# Side-chain swaps in a nanobody against a Thermococcus DUF835 protein

Target, a DUF835 domain-containing protein from an unclassified Thermococcus: MMLVGITTYSFLTINPPEMPIIKIPRGGAFYTTSKDTVERLIRTMQETGNGVLITRDPPKDLRPLFQVFWVTKAAKGQVSDNIIAVSPTDIGILVDIVKKYLDSGHSLVVLDGFEYLVLENGFESTLKFLLSLKDFAISQGGTLVLLLEPRAFSEKQLKIIQREFEEFEF

Starting nanobody: QVQLVESGGGLVQAGGSLRLSCAASRSVSSVFRMGWYRQAPGKQRELVADIFRGGYTRYADSVKGRFTIARDNAKNTAYLQMNSLKPEDTAVYYCNAVVDNGEIEYLWGQGTQVTVSS

Modelled complex:
Amino acid sequence: MMLVGITTYSFLTINPPEMPIIKIPRGGAFYTTSKDTVERLIRTMQETGNGVLITRDPPKDLRPLFQVFWVTKAAKGQVSDNIIAVSPTDIGILVDIVKKYLDSGHSLVVLDGFEYLVLENGFESTLKFLLSLKDFAISQGGTLVLLLEPRAFSEKQLKIIQREFEEFEF
Amino acid sequence: QVQLVESGGGLVQAGGSLRLSCAASRSVSSVFRMGWYRQAPGKQRELVADIFRGGYTRYADSVKGRFTIARDNAKNTAYLQMNSLKPEDTAVYYCNAVVDNGEIEYLWGQGTQVTVSS
């Protein structure tokens, strides 16, 4: 079928009553090792305009309706409407800004690149900031999901992380 | 199951006004965000306006100055006042909400038609 301009329209929208993509426990802290899980969370944030993504690699094939913090040394400040570049060593500033988004009513924070922040700031320092963010998210009824790269951490470090974060299950 | 109940759509002359409302079907612990998307035939669904728990609002550039979103926290209801309507505003308008109902739930309304005639 080659007819361009037939009156049938293609819709790329998700049918809302039939597609609850993810139920997210309120006031929780989770990890996943699955990039596919993070992609599903990104779609949920895109559909609702509600959420914060902290990442080394902002989504390329969409204009985010949710807030993105791009952790990079290559840029600083507003990159586009909903993408702000932040230095990996400014983790305290990043956490403070993300808390303001949670306070305003964003319900989900997804962190991709925890291992990069650890590389730049050390494990103990990064974990303290992450736990501060976790505690604040819980206080607001929101949820924090960490994309964990297990091969980037020692077994001791993994045990500490997994003590504070439950595996995210769908 | 919480549902979103939409009302206020219809047919209106260009330059006219409509007010959409969207309410949760029963009480929820809190509402993180409520908003409207719209979809015209052959187009992608687009954000029109939303309002967050803290009072922060967003508007599409095409509706700034003409549309106002507000919420009634006591009723878990959002309102979209649409003034100076144009034929280009013709679409199905979908309410959307992020709520705390024991879990974080993502809710969509059934949609309401807004038609703006010349």
């Amino acid at each position: 079928m080659m007819l361009v301009g037939i009156t049938t329209y293609s819709f790329l929208t998700i049918n809302p009553p039939e597609m609850p993509i993810i139920k997210i426990p309120r006031g929780g802290a989770f990890y996943t090792t699955s990039k596919d899980t993070v992609e599903r969370l990104i779609r949920t944030m895109q559909e609702t305009g509600n959420g914060v993504l902290i990442t080394r690699d902002p989504p390329k094939d969409l204009r985010p309706l949710f807030q993105v913090f791009w952790v990079t040394k290559a840029a600083k400040g507003q990159v586009s409407d909903n993408i702000i570049a932040v230095s990996p060593t400014d983790i305290g500033i990043l956490v403070d800004i993300v808390k303001k988004y949670l306070d305003s009513g964003h319900s989900l924070v997804v962190l991709d690149g925890f291992e990069y922040l650890v590389l730049e700031n050390g494990f103990e320092s990064t974990l303290k900031f992450l736990l501060s963010l976790k505690d604040f998210a819980i206080s607001q009824g929101g949820t924090l999901v960490l994309l964990l790269e297990p091969r980037a951490f020692s077994e001791k470090q993994l045990k500490i992380i997994q003590r504070e974060f439950e595996e995210f299950e769908f | 199951q919480v549902q979103l109940v939409e009302s206020g759509g219809g047919l209106v002359q260009a330059g006219g006004s409509l007010r959409l409302s969207c309410a949760a079907s029963r009480s929820v612990s809190s509402v993180f965000r409520m908003g409207w998307y719209r979809q015209a035939p052959g187009k992608q669904r687009e954000l029109v306006a939303d309002i967050f728990r803290g009072g922060y609002t967003r508007y599409a550039d095409s509706v700034k100055g003409r549309f106002t979103i507000a919420r009634d926290n006591a009723k878990n209801t959002a309102y979209l006042q649409m003034n100076s309507l144009k034929p280009e505003d013709t679409a199905v308008y979908y309410c959307n909400a992020v709520v705390d109902n024991g879990e974080i739930e993502y809710l969509w309304g059934q949609g309401t038609q807004v038609t703006v005639s010349s």

The site spanned target loops around K23–R26, G49–N50, G105–S107 and G141, together with a helix carrying T48. The binder engaged it through all three CDRs and part of its framework. Both chains are numbered sequentially, without an antibody numbering scheme.

All structures and binding effects described here came from computer prediction, not from experiment. Each variant was built on and compared with the template, the best design up to that point.

## D50L and D100G

Together, D50L and D100G probably left the binder holding the target less tightly. In the template, binder D50 in CDR2 only grazed target T48, while D100 in CDR3 formed a salt bridge with target R26. Glycine cannot supply that charge, but the variant had no reliable pose and neither swap could be blamed alone.

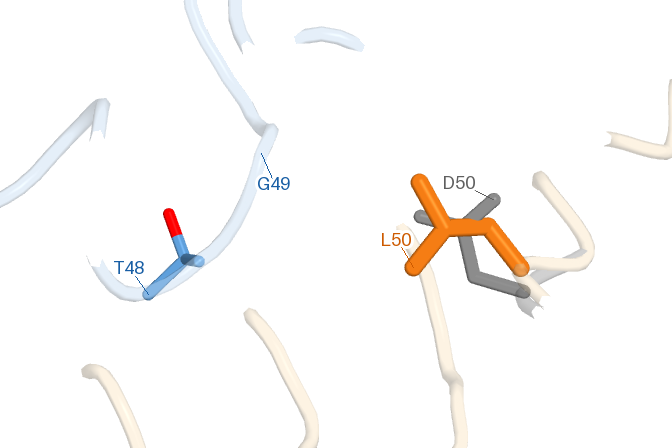
D50L near target T48 and G49, with the old side chain in gray, the new one in orange and target residues in blue. These views use one predicted model apiece and draw its polar contacts as dashes; the description keeps to bonds found in a majority of the models.

## F52I and E103D

Predicted binding by the F52I and E103D variant trailed the template's by a wide margin. Binder F52 in CDR2 had rested against target G105 and H106, and E103 in CDR3 against target K23. Replacing a flat ring with a branched chain and shortening the acid could each have loosened the fit, though the complex was too uncertain to tell.

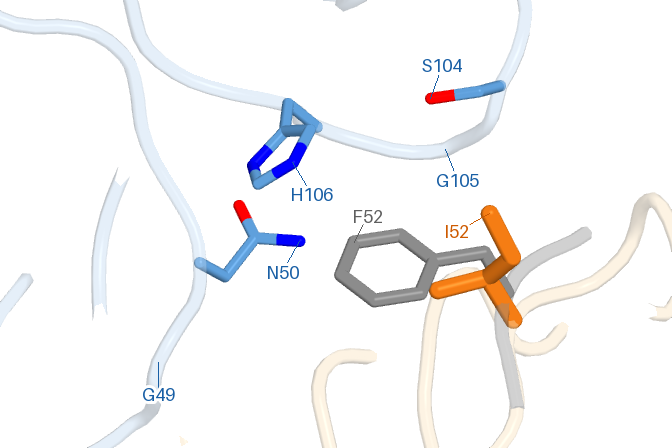
F52I beside target S104, G105 and H106.

## S30G

Following S30G, predicted binding was greatly enhanced, and this variant became the template. Neither serine nor glycine at this CDR1 position touched the target steadily. Elsewhere, binder L47 gained contact with target L65 and binder Y106 with target I21, while binder Q44 left target L12. The effect seemed indirect, perhaps because glycine let the loop settle differently.

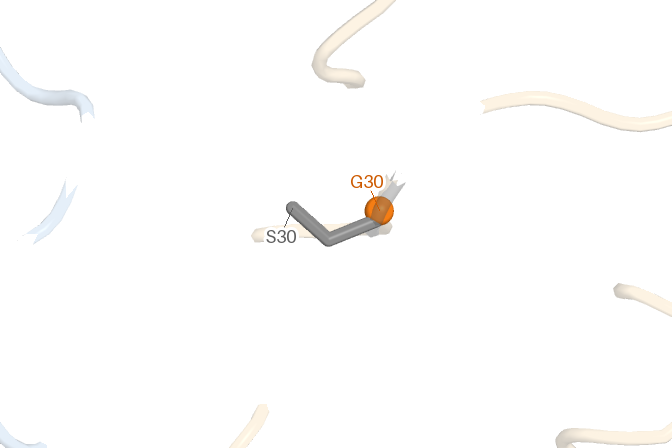
S30G, with no target residue close enough to be drawn.

## G102L and Y106L

Modelling G102L with Y106L, both in CDR3, suggested poorer binding. Binder position 102 only brushed target R26 before and after. Binder Y106 had lain across target I21–I24, T44 and T48. Leucine kept the backbone hydrogen bond to I22 but otherwise touched only I22 and T48, and the pose shifted. The smaller footprint was a plausible cause, although G102L may have contributed.

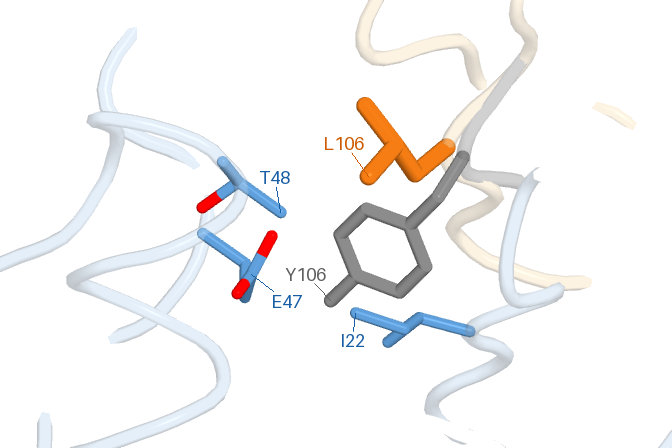
Y106L near target I22, E47 and T48.

## V98L and E103D

As a result of V98L and E103D, much of the predicted affinity was lost. In CDR3, binder V98 had fitted against target T48 and N50, and E103 had formed a salt bridge with target K23. Leucine may have crowded the first spot, or aspartate may have fallen short at the second. No dependable pose emerged to settle the question.

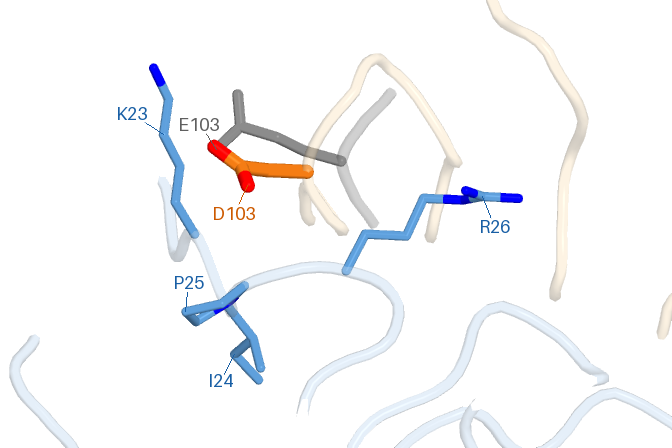
E103D beside target K23, I24, P25 and R26.

## F52Q and I104Q

Compared with the template, F52Q with I104Q was predicted to reduce affinity sharply. Binder F52 had covered target G105 and H106. Binder I104 in CDR3 had nestled among target I24, R26, S107 and G142, its backbone hydrogen-bonded to that of I24. The variant could not be placed with confidence, possibly because polar glutamine is costly to bury where nonpolar side chains had sat.

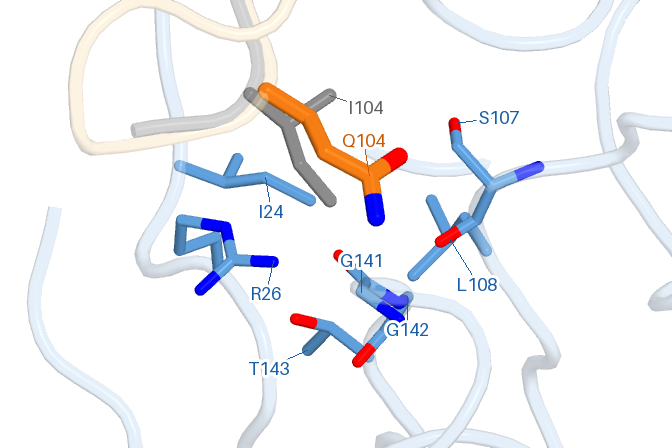
I104Q among target I24, R26, S107 and G142.

## F32S and R53L

F32S and R53L probably left the binder attached far less tightly. The ring of binder F32 in CDR1 had lain on target G105, S107 and G141. Binder R53 in CDR2 had hydrogen-bonded to target L102, S104 and Q140. Serine removed the ring and leucine removed the side-chain hydrogen-bond donors, so either could explain why no clear pose was found.

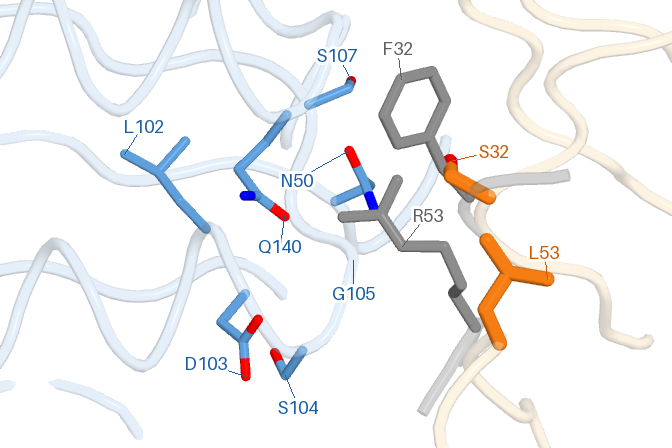
F32S and R53L near target L102, G105, S107 and Q140.

## D100N and E103D

Computed binding by the D100N and E103D variant fell below the template's. Neutral binder N100 lost the salt bridge to target R26 and only skimmed target G141. Binder D103 left target K23 for P25 and the backbone of R26. Binder E105 took over the bridge to K23, apparently without making up for the losses, which included the contact between binder I104 and target R26.

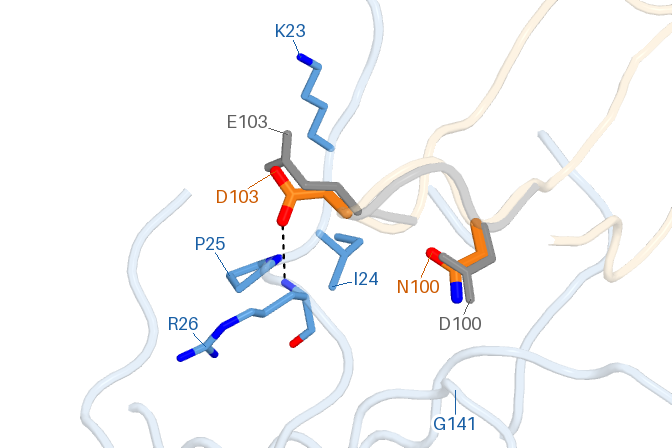
E103D and D100N near target K23, P25, R26 and G141.

## D50G

Following D50G, predicted binding was greatly reduced. Neither residue made steady contact with the target. However, binder R58 lost its hydrogen bond to the target G49 backbone and binder I104 lost its packing against target I24, while binder Y37 gained a bond to target T48. The aspartate may have organized neighboring binder side chains, but direct contacts did not explain so large a drop.

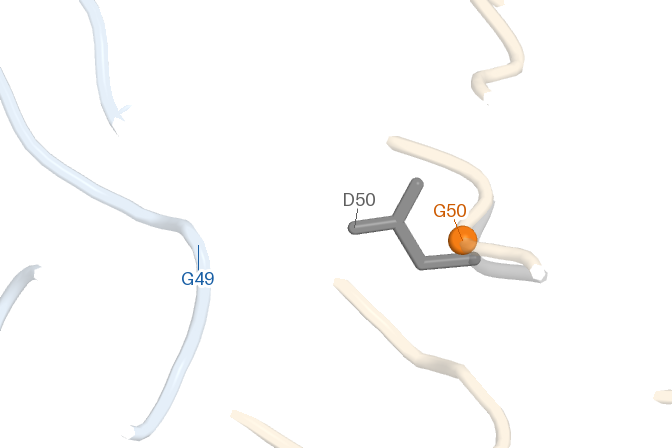
D50G near target G49.

## R53Y and Y106S

Modelling R53Y with Y106S suggested far poorer binding and gave no trustworthy pose. Tyrosine was unlikely to reproduce the hydrogen bonds of binder R53 to the target L102 and Q140 backbones. Serine was too small to cover target I21–I24, T44 and T48 as binder Y106 had. Their separate costs remained unknown.

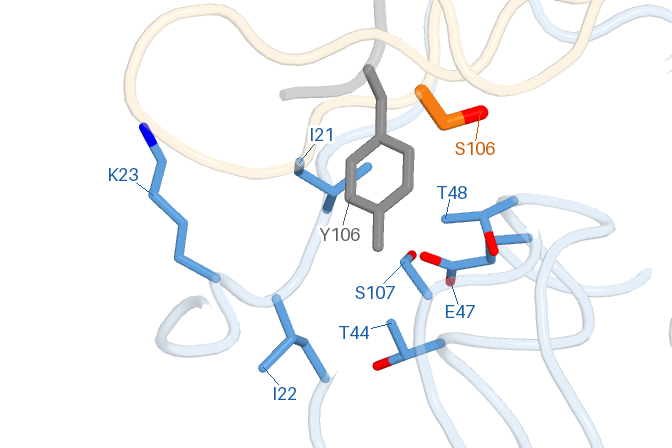
Y106S near target I21, I22, K23, T44 and T48.

## F32H and R33A

With F32H and R33A in CDR1, a large share of the predicted affinity was lost, and the binder's placement became uncertain. Histidine offered a smaller, more polar ring to target G105, S107 and G141. Alanine removed the side chain with which binder R33 had touched target T48 and N50 and hydrogen-bonded to the T48 backbone. Either change might have been responsible.

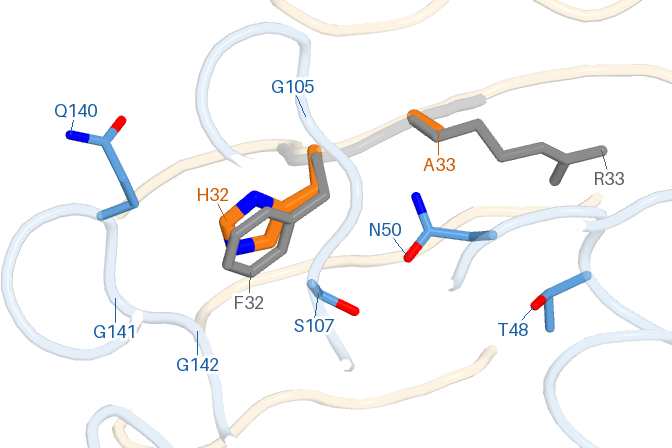
F32H and R33A near target T48, N50, G105, S107 and G141.

## F32N and N96D

F32N with N96D was predicted to reduce affinity severely relative to the template. Asparagine lacked the broad face that binder F32 had presented to target G105, S107 and G141. Binder N96 in CDR3 had sat at the fringe of target E47 and T48, where a new negative charge might be repelled by E47. Without a credible pose, both explanations stayed tentative.

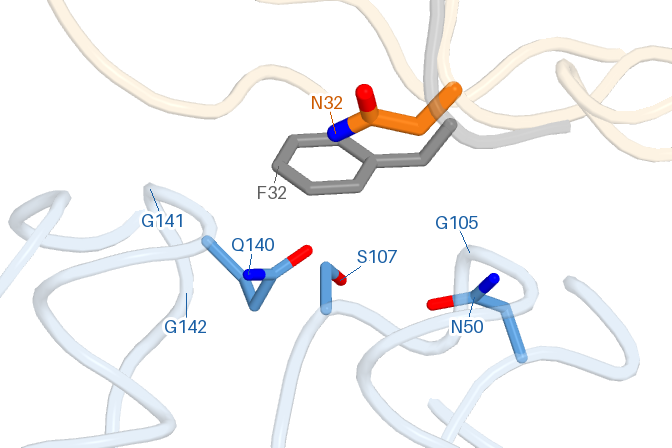
F32N near target G105, S107 and G141.

## G54A and E103D

G54A and E103D probably left the binder gripping the target more tightly, and both were carried forward. In CDR2, binder A54 kept the backbone hydrogen bond to target S104 and added nonpolar contact with that residue. Binder D103 touched target K23 and I24, though without the earlier salt bridge. E103D had also appeared in weaker variants, which made the new methyl group an appealing explanation, but neither swap was tested alone.

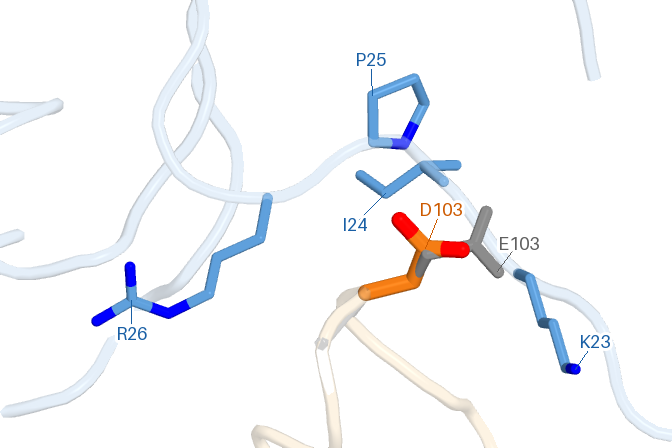
E103D next to target K23, I24, P25 and R26.

## F32L

Predicted binding by the F32L variant lagged far behind the template's, with no well-defined pose. This single swap showed that hydrophobicity was not enough at binder position 32. Target G105 and G141 have no side chains and expose flat backbone, which a benzene ring probably covers better than branched leucine does.

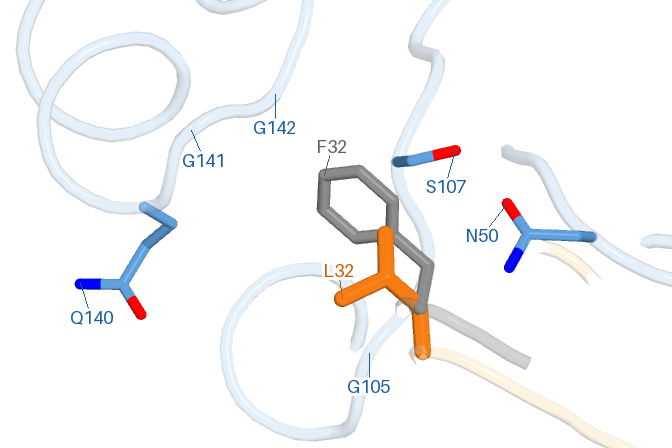
F32L near target G105, S107 and G141.

## D50Y

Following D50Y, modelled binding was strongly reduced and the pose could not be established. Binder D50 had made only marginal contact with target T48. Glycine, tyrosine and, in a paired swap, leucine had now all fared worse here. This suggested a supporting role for the small acidic side chain that neither added bulk nor empty space could replace.

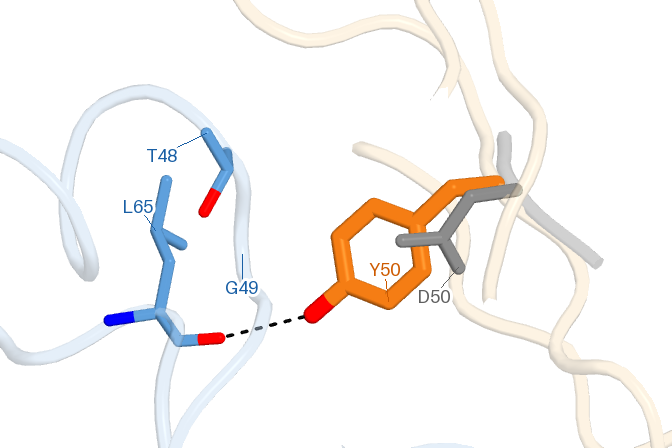
D50Y near target T48, G49 and L65.

## F32Y and R33K

Modelling F32Y with R33K suggested better binding, and the pair entered the template. Binder Y32 kept the ring contacts with target G105, S107 and G141 and added a hydrogen bond to the G141 backbone. Binder K33 retained the bond to the target T48 backbone but no longer leaned on that residue. Binder Y37 also gained a bond to T48, while binder R53 lost one to target Q140. The new hydroxyl plausibly helped, although the credit belonged to the pair.

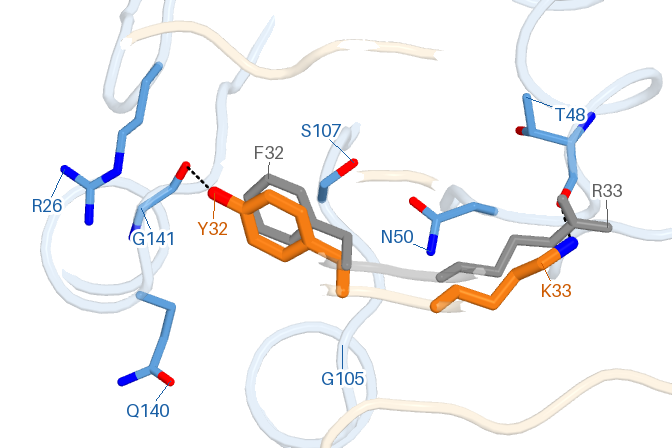
F32Y and R33K near target T48, G105, S107 and G141.

## G102E

As a result of G102E, predicted affinity was lost. Like the glycine, binder E102 hardly reached target R26, and no salt bridge formed. Binder Y32 lost its packing against target G141, while binder R53 regained a bond to target Q140. Since leucine here had also been part of a weaker variant, CDR3 may have needed glycine's backbone freedom.

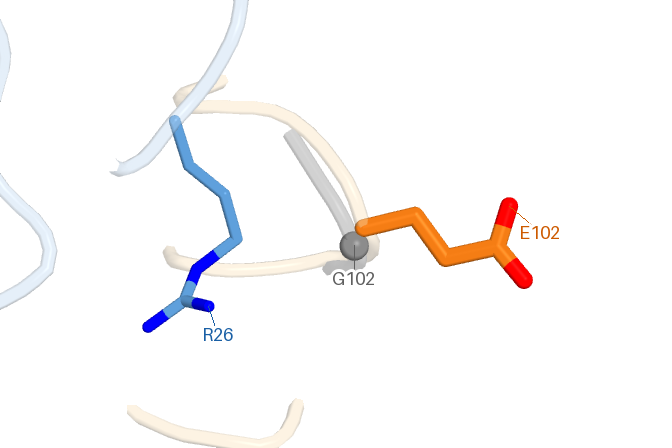
G102E near target R26.

## Y106V

Compared with the template, Y106V was predicted to reduce affinity. Binder V106 touched only target T48, giving up the contacts with I21–I24 and T44 and the backbone hydrogen bond to I22. The pose shifted, and new contacts from binder E105 to target K23 and binder W108 to target E47 evidently did not compensate. As with leucine and serine, a smaller side chain seemed unable to span this surface.

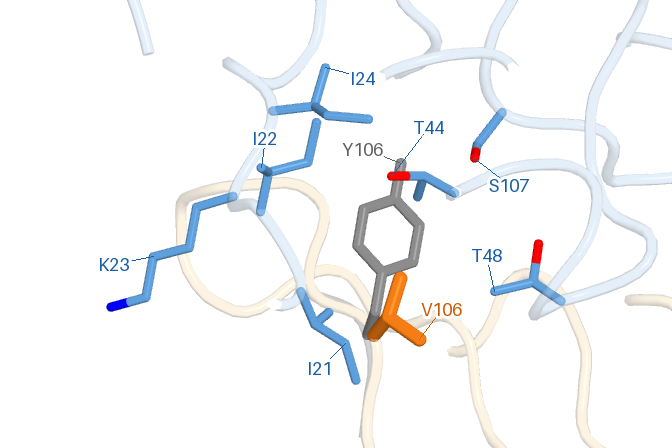
Y106V near target I21–I24, T44 and T48.

## The combined design: S30G, F32Y, R33K, G54A and E103D

The best design overall carried these five swaps. It was predicted to bind far better than the starting nanobody, and its interface was modelled with confidence, including a salt bridge between binder D103 and target K23.

Final nanobody: QVQLVESGGGLVQAGGSLRLSCAASRSVSGVYKMGWYRQAPGKQRELVADIFRAGYTRYADSVKGRFTIARDNAKNTAYLQMNSLKPEDTAVYYCNAVVDNGDIEYLWGQGTQVTVSS

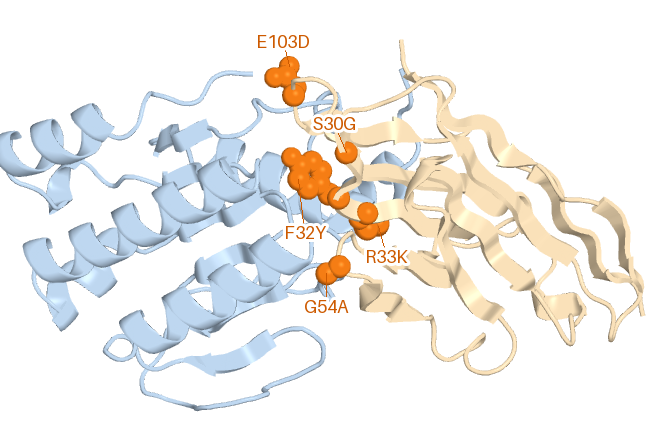
The whole final complex, with the target in pale blue, the binder in pale orange and side chains that differ from the start as orange spheres.

## What the target wants from a binder

The predictions favored large aromatic side chains at two binder positions: tyrosine or phenylalanine at 32, over target G105, S107 and G141, and tyrosine at 106, across target I21–I24, T44 and T48. Binder F52, V98 and I104 supplied further nonpolar contact, although they were only ever changed in paired swaps.

Much of the remaining interface involved target backbone, which took hydrogen bonds from binder K33, Y37, R53 and R58 and paired with the binder backbone at 53, 54, 104 and 106. The favored design also placed acids at binder 100 and 103, opposite target R26 and K23, and alanine at 54, against target S104.

Positions with little direct contact mattered too, as the models preferred glycine at binder 30 and 102 and aspartate at 50. They argued against smaller or aliphatic replacements for the two key rings, against replacing D50, and against adding a side chain at 102 merely because target R26 lay nearby.